# Design review: an antibody Fv against ribosomal protein uS19

The target is small ribosomal subunit protein uS19 from Brachyspira hyodysenteriae.

Target sequence: MSRSIKKGPFVDKNLFKKIQAGDNKHQIKTYSRASTIIPEMIGFTINVHNGKTFVAVYIQENMIGHKLGEFAPTRKFISHAGAAKVGKK

Starting Fv, numbered sequentially along each chain: VH: QVQLVQSGAEVKKPGSSVKVSCKASGGTFPYASFSWVRQAPGQGLEYLGYIGDEYGLARYNQKFKGRVTITADKSTSTAYMELSSLRSEDTAVYYCARDIYDVATGKSSNYWGQGTMVTVSS VL: DVVMTQSPLSLPVTLGQPASISCRSSQSLDGGFGENGLYWFQQRPGQSPRRLIYKGSTLDSGVPDRFSGSGSGTDFTLKISRVEAEDVGVYYCMQDYKSPRTFGQGTKLEIK

Folding the sequences together gives this model.
């Protein structure tokens, strides 16, 4: 089992406060890619930073237990496309 | 298999409050929740809110803001829904539902209580 | 709130024939990984609701494979390939894409 299962899910303190408040759901932004998706987040859109920009993540049931960063990927495949200036545009 | 057992039917006067309980077998889970849904006679389903097992954080349908309170007792695996300032249009069957999320498989399980009839009449 | 509109509201069906129920949302329910926030519930006469389908098209445990869910964006369909007597009841779609969760008005399936 992973270490996170033994202690319960990690959620960034600032992100948790935003979820707890229930306000500004459409403007929730976070850098916390390591935060675990919990049932209280279902029905929110969380904007997760991927190193370049914020990616809107619509929280659905099948995402519970995953980390937010899994749904805001870094642009590996863009950089694989060769000399193109990826991620800057 | 999880079973949900709700408290018995209630008859209430306008302006009073009601508190419905929902006891779940199987204990608590880090990725689980209780939801409350109501159904007026001959009508469809209406979502009230839910509460998560791990953090005990409740979410509410804004339609009921200020009138609904959802709580849970982890030691007894029991959720509660309290609706205050009752009106005749609050007459309905109140259901609890439980969702348990299996993070290893990505699947979930959904269970419903038997329902609790709440009648609001003068 | 996201408005969920079902059609038809009443669906008489001959035993053994297919049935199809439509659900339309006032905004897209698409999520990541080709899954969406659309759910289907069945309520038999005198009983509590029962989840049939979650994440748009995933059958719940114990639900017969004659039930299927499809659709994306704002248009969704529940199909029963061969209606049986036990399928009588009211069917609800629900969205969990945006808080609060909202249900369609229901479709009453009856045997002719």
């Amino acid at each position: 089992m992973s270490r996170s299962i033994k202690k319960g899910p990690f959620v960034d303190k600032n992100l948790f406060k935003k979820i707890q408040a229930g306000d500004n759901k459409h403007q929730i932004k976070t850098y916390s890619r390591a935060s675990t998706i919990i049932p209280e987040m279902i029905g929110f859109t969380i904007n997760v930073h991927n190193g370049k920009t914020f990616v809107a993540v619509y929280i659905q049931e099948n995402m519970i237990g995953h980390k937010l960063g899994e749904f805001a990927p870094t642009r590996k495949f863009i950089s694989h496309a060769g000399a193109a200036k990826v991620g800057k545009k | 298999q999880v079973q949900l057992v709700q408290s018995g039917a209630e008859v209430k006067k306008p302006g009073s409050s009601v508190k419905v309980s929902c006891k779940a077998s199987g204990g608590t889970f880090p990725y689980a929740s209780f939801s409350w849904v109501r159904q007026a006679p001959g009508q469809g389903l209406e979502y009230l809110g839910y509460i998560g097992d791990e953090y005990g954080l409740a979410r509410y349908n804004q339609k009921f803001k200020g009138r609904v309170t959802i709580t849970a007792d982890k030691s007894t695996s029991t959720a509660y829904m309290e609706l205050s300032s009752l009106r005749s249009e609050d007459t309905a069957v109140y259901y609890c539902a439980r969702d348990i999320y299996d993070v290893a498989t990505g699947k979930s399980s959904n269970y419903w209580g038997q329902g609790t009839m709440v009648t609001v009449s003068s | 709130d996201v408005v969920m509109t079902q059609s038809p509201l009443s669906l008489p069906v001959t035993l053994g024939q297919p049935a199809s129920i439509s659900c339309r949302s006032s905004q897209s329910l698409d999520g990541g990984f080709g899954e969406n926030g659309l759910y289907w519930f069945q309520q038999r006469p005198g009983q509590s609701p029962r989840r049939l389908i979650y994440k748009g098209s995933t059958l719940d445990s114990g639900v017969p494979d004659r039930f299927s869910g499809s659709g994306s964006g704002t248009d969704f369909t529940l199909k029963i390939s061969r209606v049986e007597a036990e399928d009588v009841g009211v069917y609800y779609c629900m969205q969990d894409y945006k808080s609060p969760r909202t249900f369609g008005q229901g479709t009453k399936l009856e045997i002719k």

All structures and outcomes here are computed predictions, not measurements, and real binding may differ.

## The heavy-chain loops

The first candidate puts histidine in place of heavy Leu57, a CDR-H2 residue lying against target Ile19, Gln20 and Glu40. Were the binder to take on this replacement, the predicted result would be a loss of binding. No reliable pose emerges, but histidine may be too polar for the surface around target Ile19. The starting design remains the template, the best design so far and the base for the next candidate.

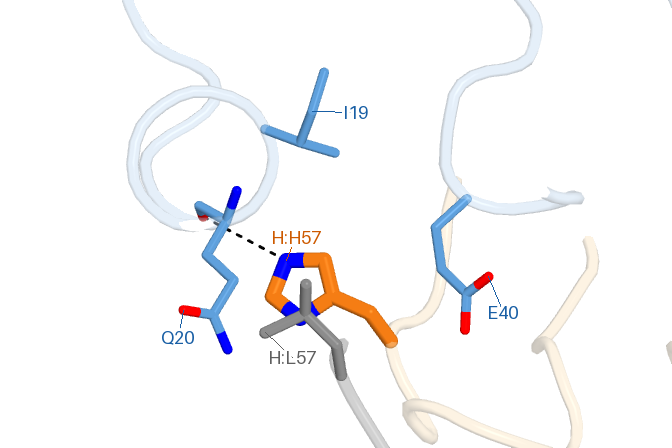
Histidine (orange) in place of heavy Leu57 (gray), with target Ile19, Gln20 and Glu40 in blue. In every panel, a dashed line is a polar contact in that particular model; the discussion ignores those that don't recur across predictions.

Next comes asparagine in place of heavy Tyr31, whose ring in CDR-H1 touches target Pro9, Thr36, Ile64 and Gly65. Assessed against the target, this variant shows a loss in predicted affinity. Its placement is uncertain, though a short amide probably cannot cover this broad, largely nonpolar patch. The tyrosine stays.

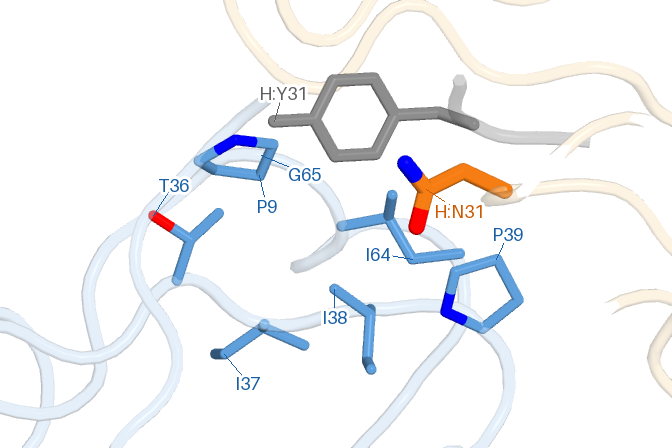
Asparagine in place of heavy Tyr31, with target Pro9, Thr36, Ile64 and Gly65.

Tyrosine in place of heavy Glu54 changes a CDR-H2 residue that rests on target Pro9. Relative to the template, it is expected to make a far tighter binder. The tyrosine lies over target Gly8 and Pro9 and hydrogen bonds to the Gly8 backbone. An aromatic face plausibly suits proline and exposed backbone better than a carboxylate does. This candidate becomes the template.

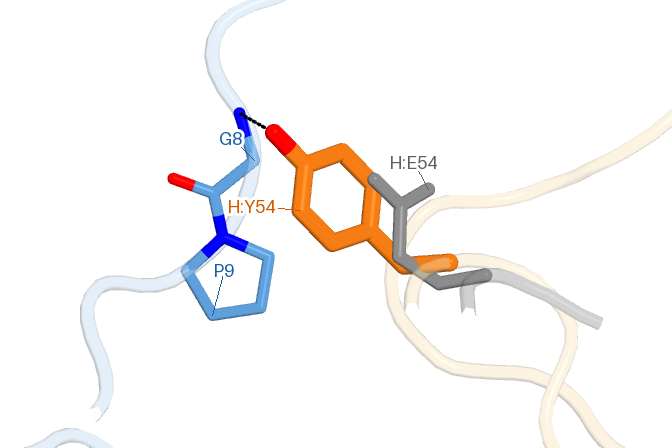
Tyrosine in place of heavy Glu54, with target Gly8 and Pro9.

In CDR-H3, aspartate goes in place of heavy Tyr101, which contacts target Pro39, Ile42, Glu61 and Ile64. Were the binder to adopt it, the modelled result would be a large loss of binding. There is no dependable structure, but aspartate presumably gives up nonpolar packing while bringing a like charge near target Glu61. The template is unchanged.

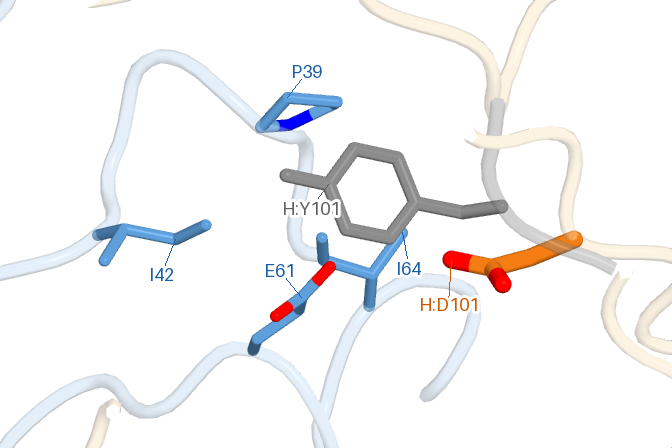
Aspartate in place of heavy Tyr101, with target Pro39, Ile42, Glu61 and Ile64.

## The light chain around target Glu61

Histidine in place of light Lys55 alters a CDR-L2 contact with target Glu61 and Asn62. The variant's computed affinity is about the same as the template's. Histidine still meets Asn62 and hydrogen bonds to Glu61, which also trades its bond with heavy Ser108 for one with heavy Tyr101. These exchanges may cancel out, and the lysine is retained.

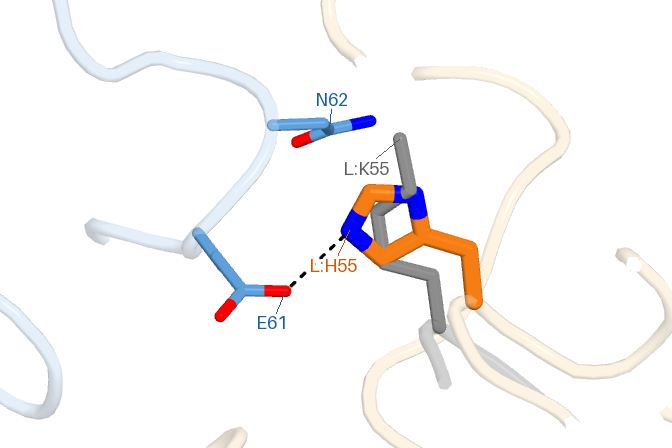
Histidine in place of light Lys55, with target Glu61 and Asn62.

Phenylalanine in place of light Tyr39 removes the CDR-L1 hydroxyl that hydrogen bonds to target Glu61. The binder is predicted to be neither tighter nor looser than the template. The new ring leans on that glutamate, suggesting that the bond adds little or that packing compensates for it. The template keeps tyrosine.

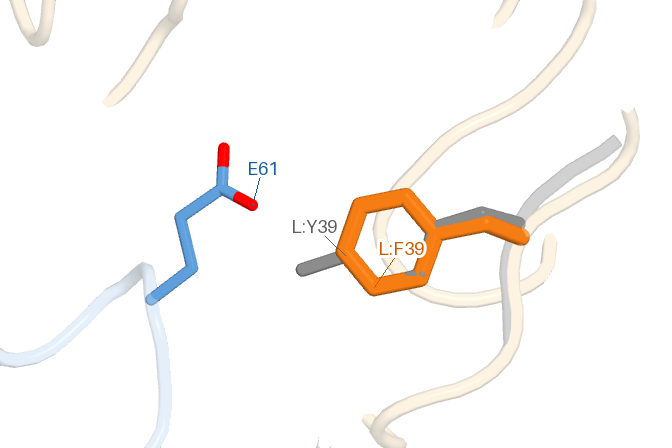
Phenylalanine in place of light Tyr39, with target Glu61.

## The heavy-chain loops and CDR-L3

Proline in place of heavy Tyr54 removes the side chain that covers target Gly8 and Pro9 and bonds to the Gly8 backbone. Were the binder to carry it, a loss of binding would be expected. Proline touches target Pro9 and Ile38, while heavy Tyr55 picks up contact with Gly8. Elsewhere, heavy Tyr31 leaves target Thr36, and light Ser99 exchanges its backbone bond with target Gly43 for contact with target Lys25. Both the missing aromatic side chain and proline's rigid backbone may contribute, and the replacement is dropped.

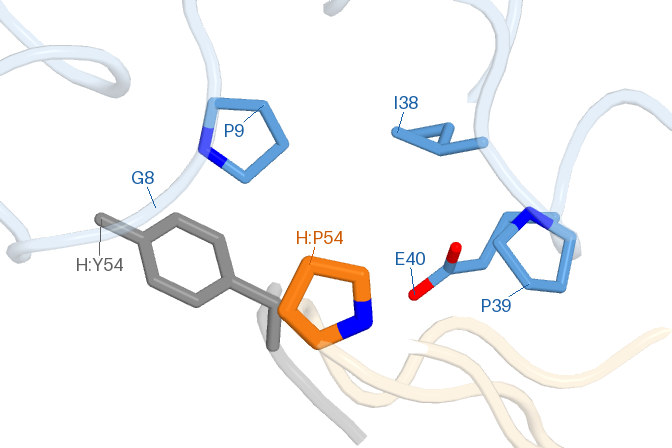
Proline in place of heavy Tyr54, with target Gly8, Pro9 and Ile38.

Another candidate pairs leucine in place of heavy Tyr54, over target Gly8 and Pro9, with isoleucine in place of heavy Val103, a CDR-H3 contact with target Ile64 and Gly65. Against the target, this variant shows a large loss in predicted affinity. It cannot be placed with confidence. Losing the ring, crowding CDR-H3, or both could be responsible, and neither replacement is kept.

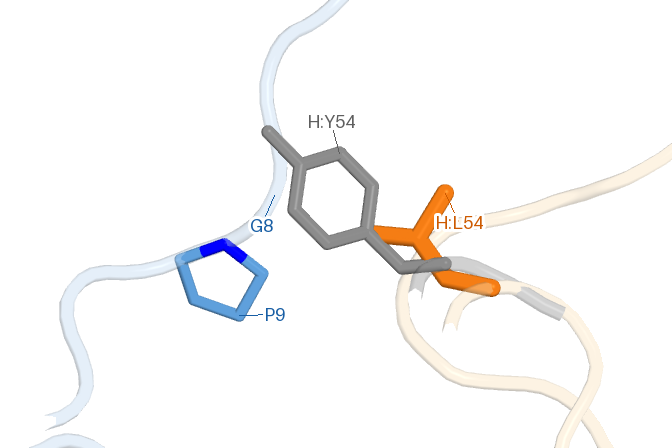
Leucine in place of heavy Tyr54, with target Gly8 and Pro9.

In CDR-L3, asparagine goes in place of light Ser99, which shares a backbone-to-backbone hydrogen bond with target Gly43. This likely leaves the modelled binder about as tight as the template. Asparagine only grazes Gly43, so that bond seems to matter little on its own. Serine stays in the template.

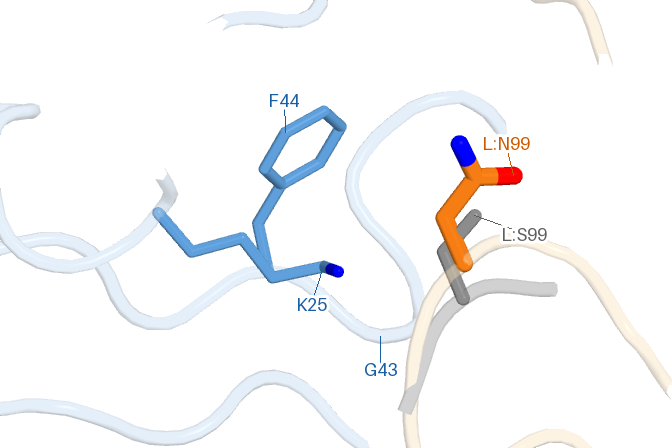
Asparagine in place of light Ser99, with target Lys25, Gly43 and Phe44.

Isoleucine in place of heavy Gly52 adds a branched side chain where CDR-H2 just brushes target Glu40. Were the binder to take it on, predicted binding would fall sharply. No trustworthy pose results; the loop probably runs too close to the target to admit the bulk, or needs glycine's flexibility. Glycine is retained.

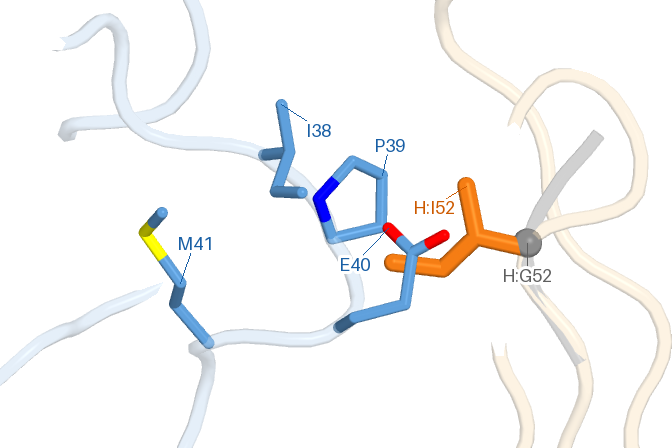
Isoleucine in place of heavy Gly52, laid onto the template's pose, with target Ile38 through Met41.

Arginine now goes in place of heavy Leu57, which in this template contacts target Phe16, Ile19, Gln20 and Glu40. The variant shows a large loss in computed affinity. Its binding geometry is unresolved. Although target Glu40 offers an opposite charge, the arginine and histidine results together suggest that the nonpolar Phe16 and Ile19 set the preference. Leucine stays.

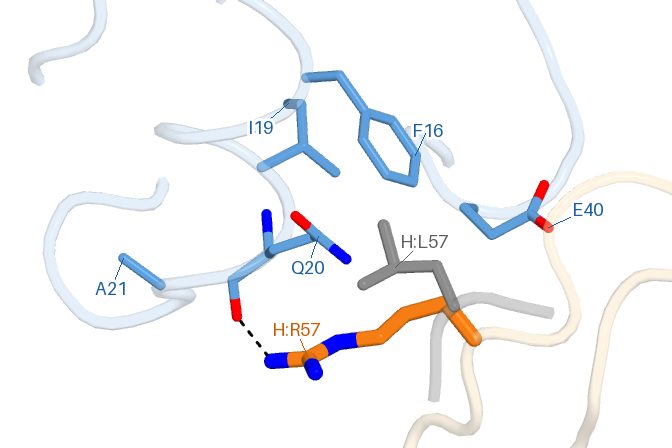
Arginine in place of heavy Leu57, with target Phe16, Ile19, Gln20 and Glu40.

Methionine in place of heavy Pro30, in CDR-H1, comes together with tryptophan in place of light Ser99. The proline scarcely reaches target Pro9, and the serine has its backbone bond to target Gly43. The pair is predicted to make a tighter binder than the template. Methionine settles against target Pro9, while tryptophan preserves the backbone bond and adds contact with target Phe44. Extra nonpolar burial is a plausible reason, though neither replacement can be credited alone. Both enter the template.

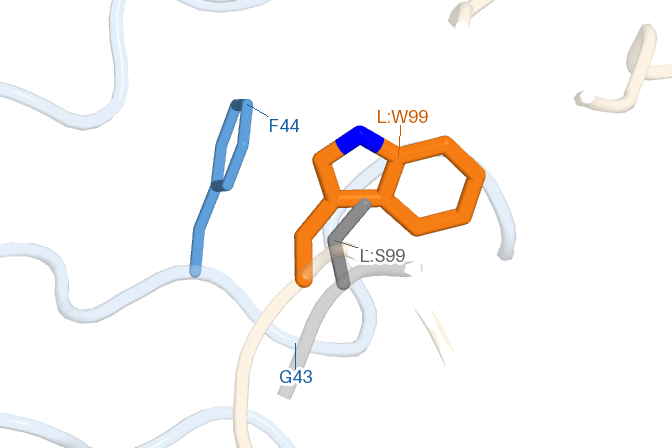
Tryptophan in place of light Ser99, with target Gly43 and Phe44.

## Contacts along target Tyr58 to Gly65

Phenylalanine in place of heavy Tyr31 is combined with asparagine in place of light Tyr97, in CDR-L3. The heavy tyrosine touches target Pro9, Thr36, Pro39, Ile64 and Gly65, and the light one touches target Tyr58. Were the binder to take on both, little change in binding would be expected. Phenylalanine holds the same contacts, suggesting that the ring matters more than its hydroxyl. Asparagine trades target Tyr58 for a hydrogen bond to target Gln60, and light Glu35 loses contact with target Asn62. Opposing effects could be hidden here, and neither replacement is carried forward.

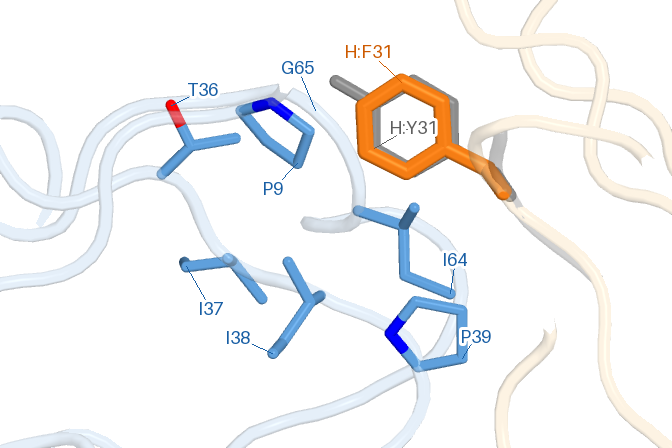
Phenylalanine in place of heavy Tyr31, with target Pro9, Thr36, Pro39, Ile64 and Gly65.

Histidine in place of light Tyr54 changes a framework residue in glancing contact with target Glu61. Assessed against the target, the variant has essentially unchanged predicted affinity. Histidine is just as peripheral, which probably explains the indifference. The template keeps tyrosine.

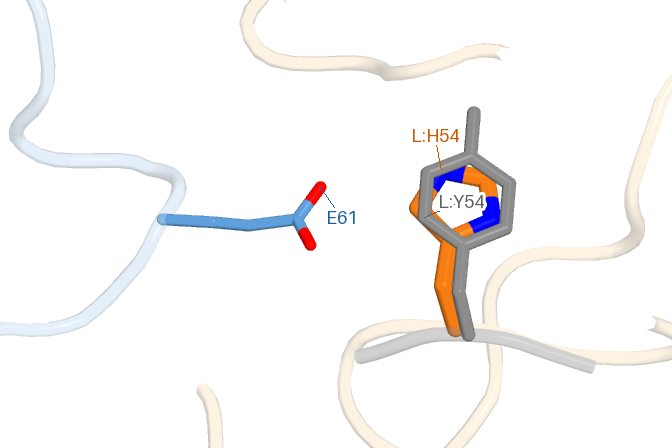
Histidine in place of light Tyr54, with target Glu61.

Aspartate in place of light Gly37 adds a charge where CDR-L1 skims target Gln60. Relative to the template, the binder is predicted to be far looser. Aspartate hydrogen bonds to Gln60, and the light Tyr97 backbone gains a bond to target Tyr58. However, heavy Tyr101 leaves target Ile42, and light Trp99 loses its backbone bond with target Gly43. These contacts hardly explain so large a drop; loop strain or repulsion from target Glu61 might. Glycine stays.

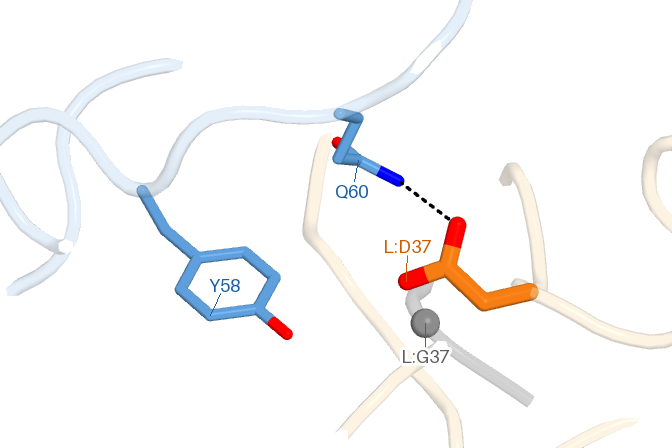
Aspartate in place of light Gly37, with target Tyr58 and Gln60.

## CDR-H2 beside target Pro39 and Glu40

Isoleucine goes in place of heavy Tyr50, which presses against target Glu40 and hydrogen bonds to the backbone of target Pro39 and Glu40. Were the binder to adopt it, the predicted result would be an improvement in binding. Isoleucine itself hardly reaches Pro39, and heavy Tyr55 loses contact with target Ile38. Target Glu40, however, gains a hydrogen bond from the heavy Gly52 backbone and contact with heavy Arg59. The smaller side chain may let that glutamate seat more closely against the loop. This candidate becomes the template.

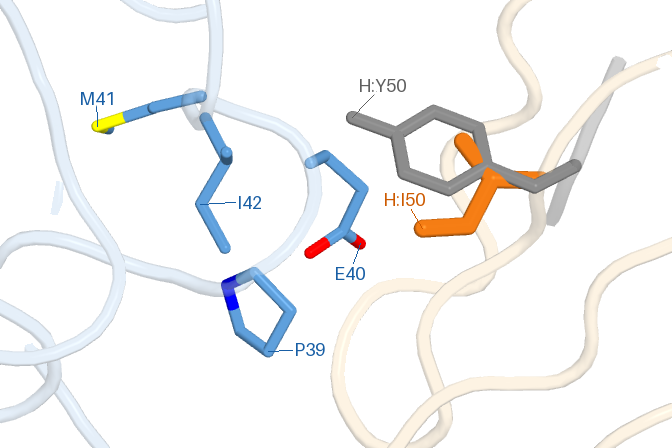
Isoleucine in place of heavy Tyr50, with target Pro39 through Ile42.

## The interface as a whole

The best design overall carries heavy Met30, Ile50 and Tyr54 with light Trp99, and is predicted to bind far better than the starting Fv, with a confidently modelled interface.

Final sequence: VH: QVQLVQSGAEVKKPGSSVKVSCKASGGTFMYASFSWVRQAPGQGLEYLGIIGDYYGLARYNQKFKGRVTITADKSTSTAYMELSSLRSEDTAVYYCARDIYDVATGKSSNYWGQGTMVTVSS VL: DVVMTQSPLSLPVTLGQPASISCRSSQSLDGGFGENGLYWFQQRPGQSPRRLIYKGSTLDSGVPDRFSGSGSGTDFTLKISRVEAEDVGVYYCMQDYKWPRTFGQGTKLEIK

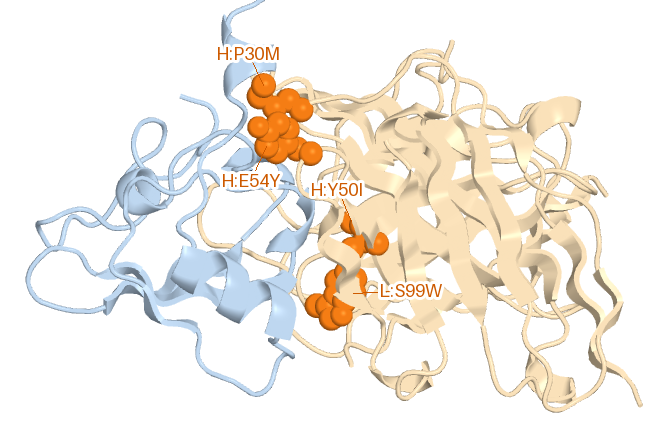
The final complex, with the target pale blue, the binder pale orange and side chains that differ from the start as orange spheres.

The predictions favor broad nonpolar coverage of this target, mostly by the heavy chain. Target Gly8 and Pro9 are best served by tyrosine at heavy 54. Its hydrogen bond is absent from the final model, so packing may be its main contribution. Heavy 31 appears to need an aromatic ring, heavy 101 favors tyrosine near target Pro39 and Ile64, and heavy 57 favors leucine against target Phe16 and Ile19. Heavy Tyr55 and Arg59 bond to the target backbone, and light Phe33 meets target Met63 and Phe71, but no candidate tests these positions.

Around target Glu40, the predictions favor leaving room, with glycine at heavy 52 and isoleucine over tyrosine at heavy 50. They also favor heavy Met30 and light Trp99 as a pair, reaching target Pro9 and Phe44. Light positions 39, 54 and 55, near target Glu61, tolerate the replacements tried without gaining from them.

The predictions argue against polar or charged side chains at heavy 57, short polar ones at heavy 31 and 101, proline at heavy 54, and heavy Leu54 combined with Ile103. They likewise disfavor bulk at heavy Gly52 and an acid at light Gly37. A hydrogen bond gained or lost is, by itself, a poor guide to predicted affinity on this surface.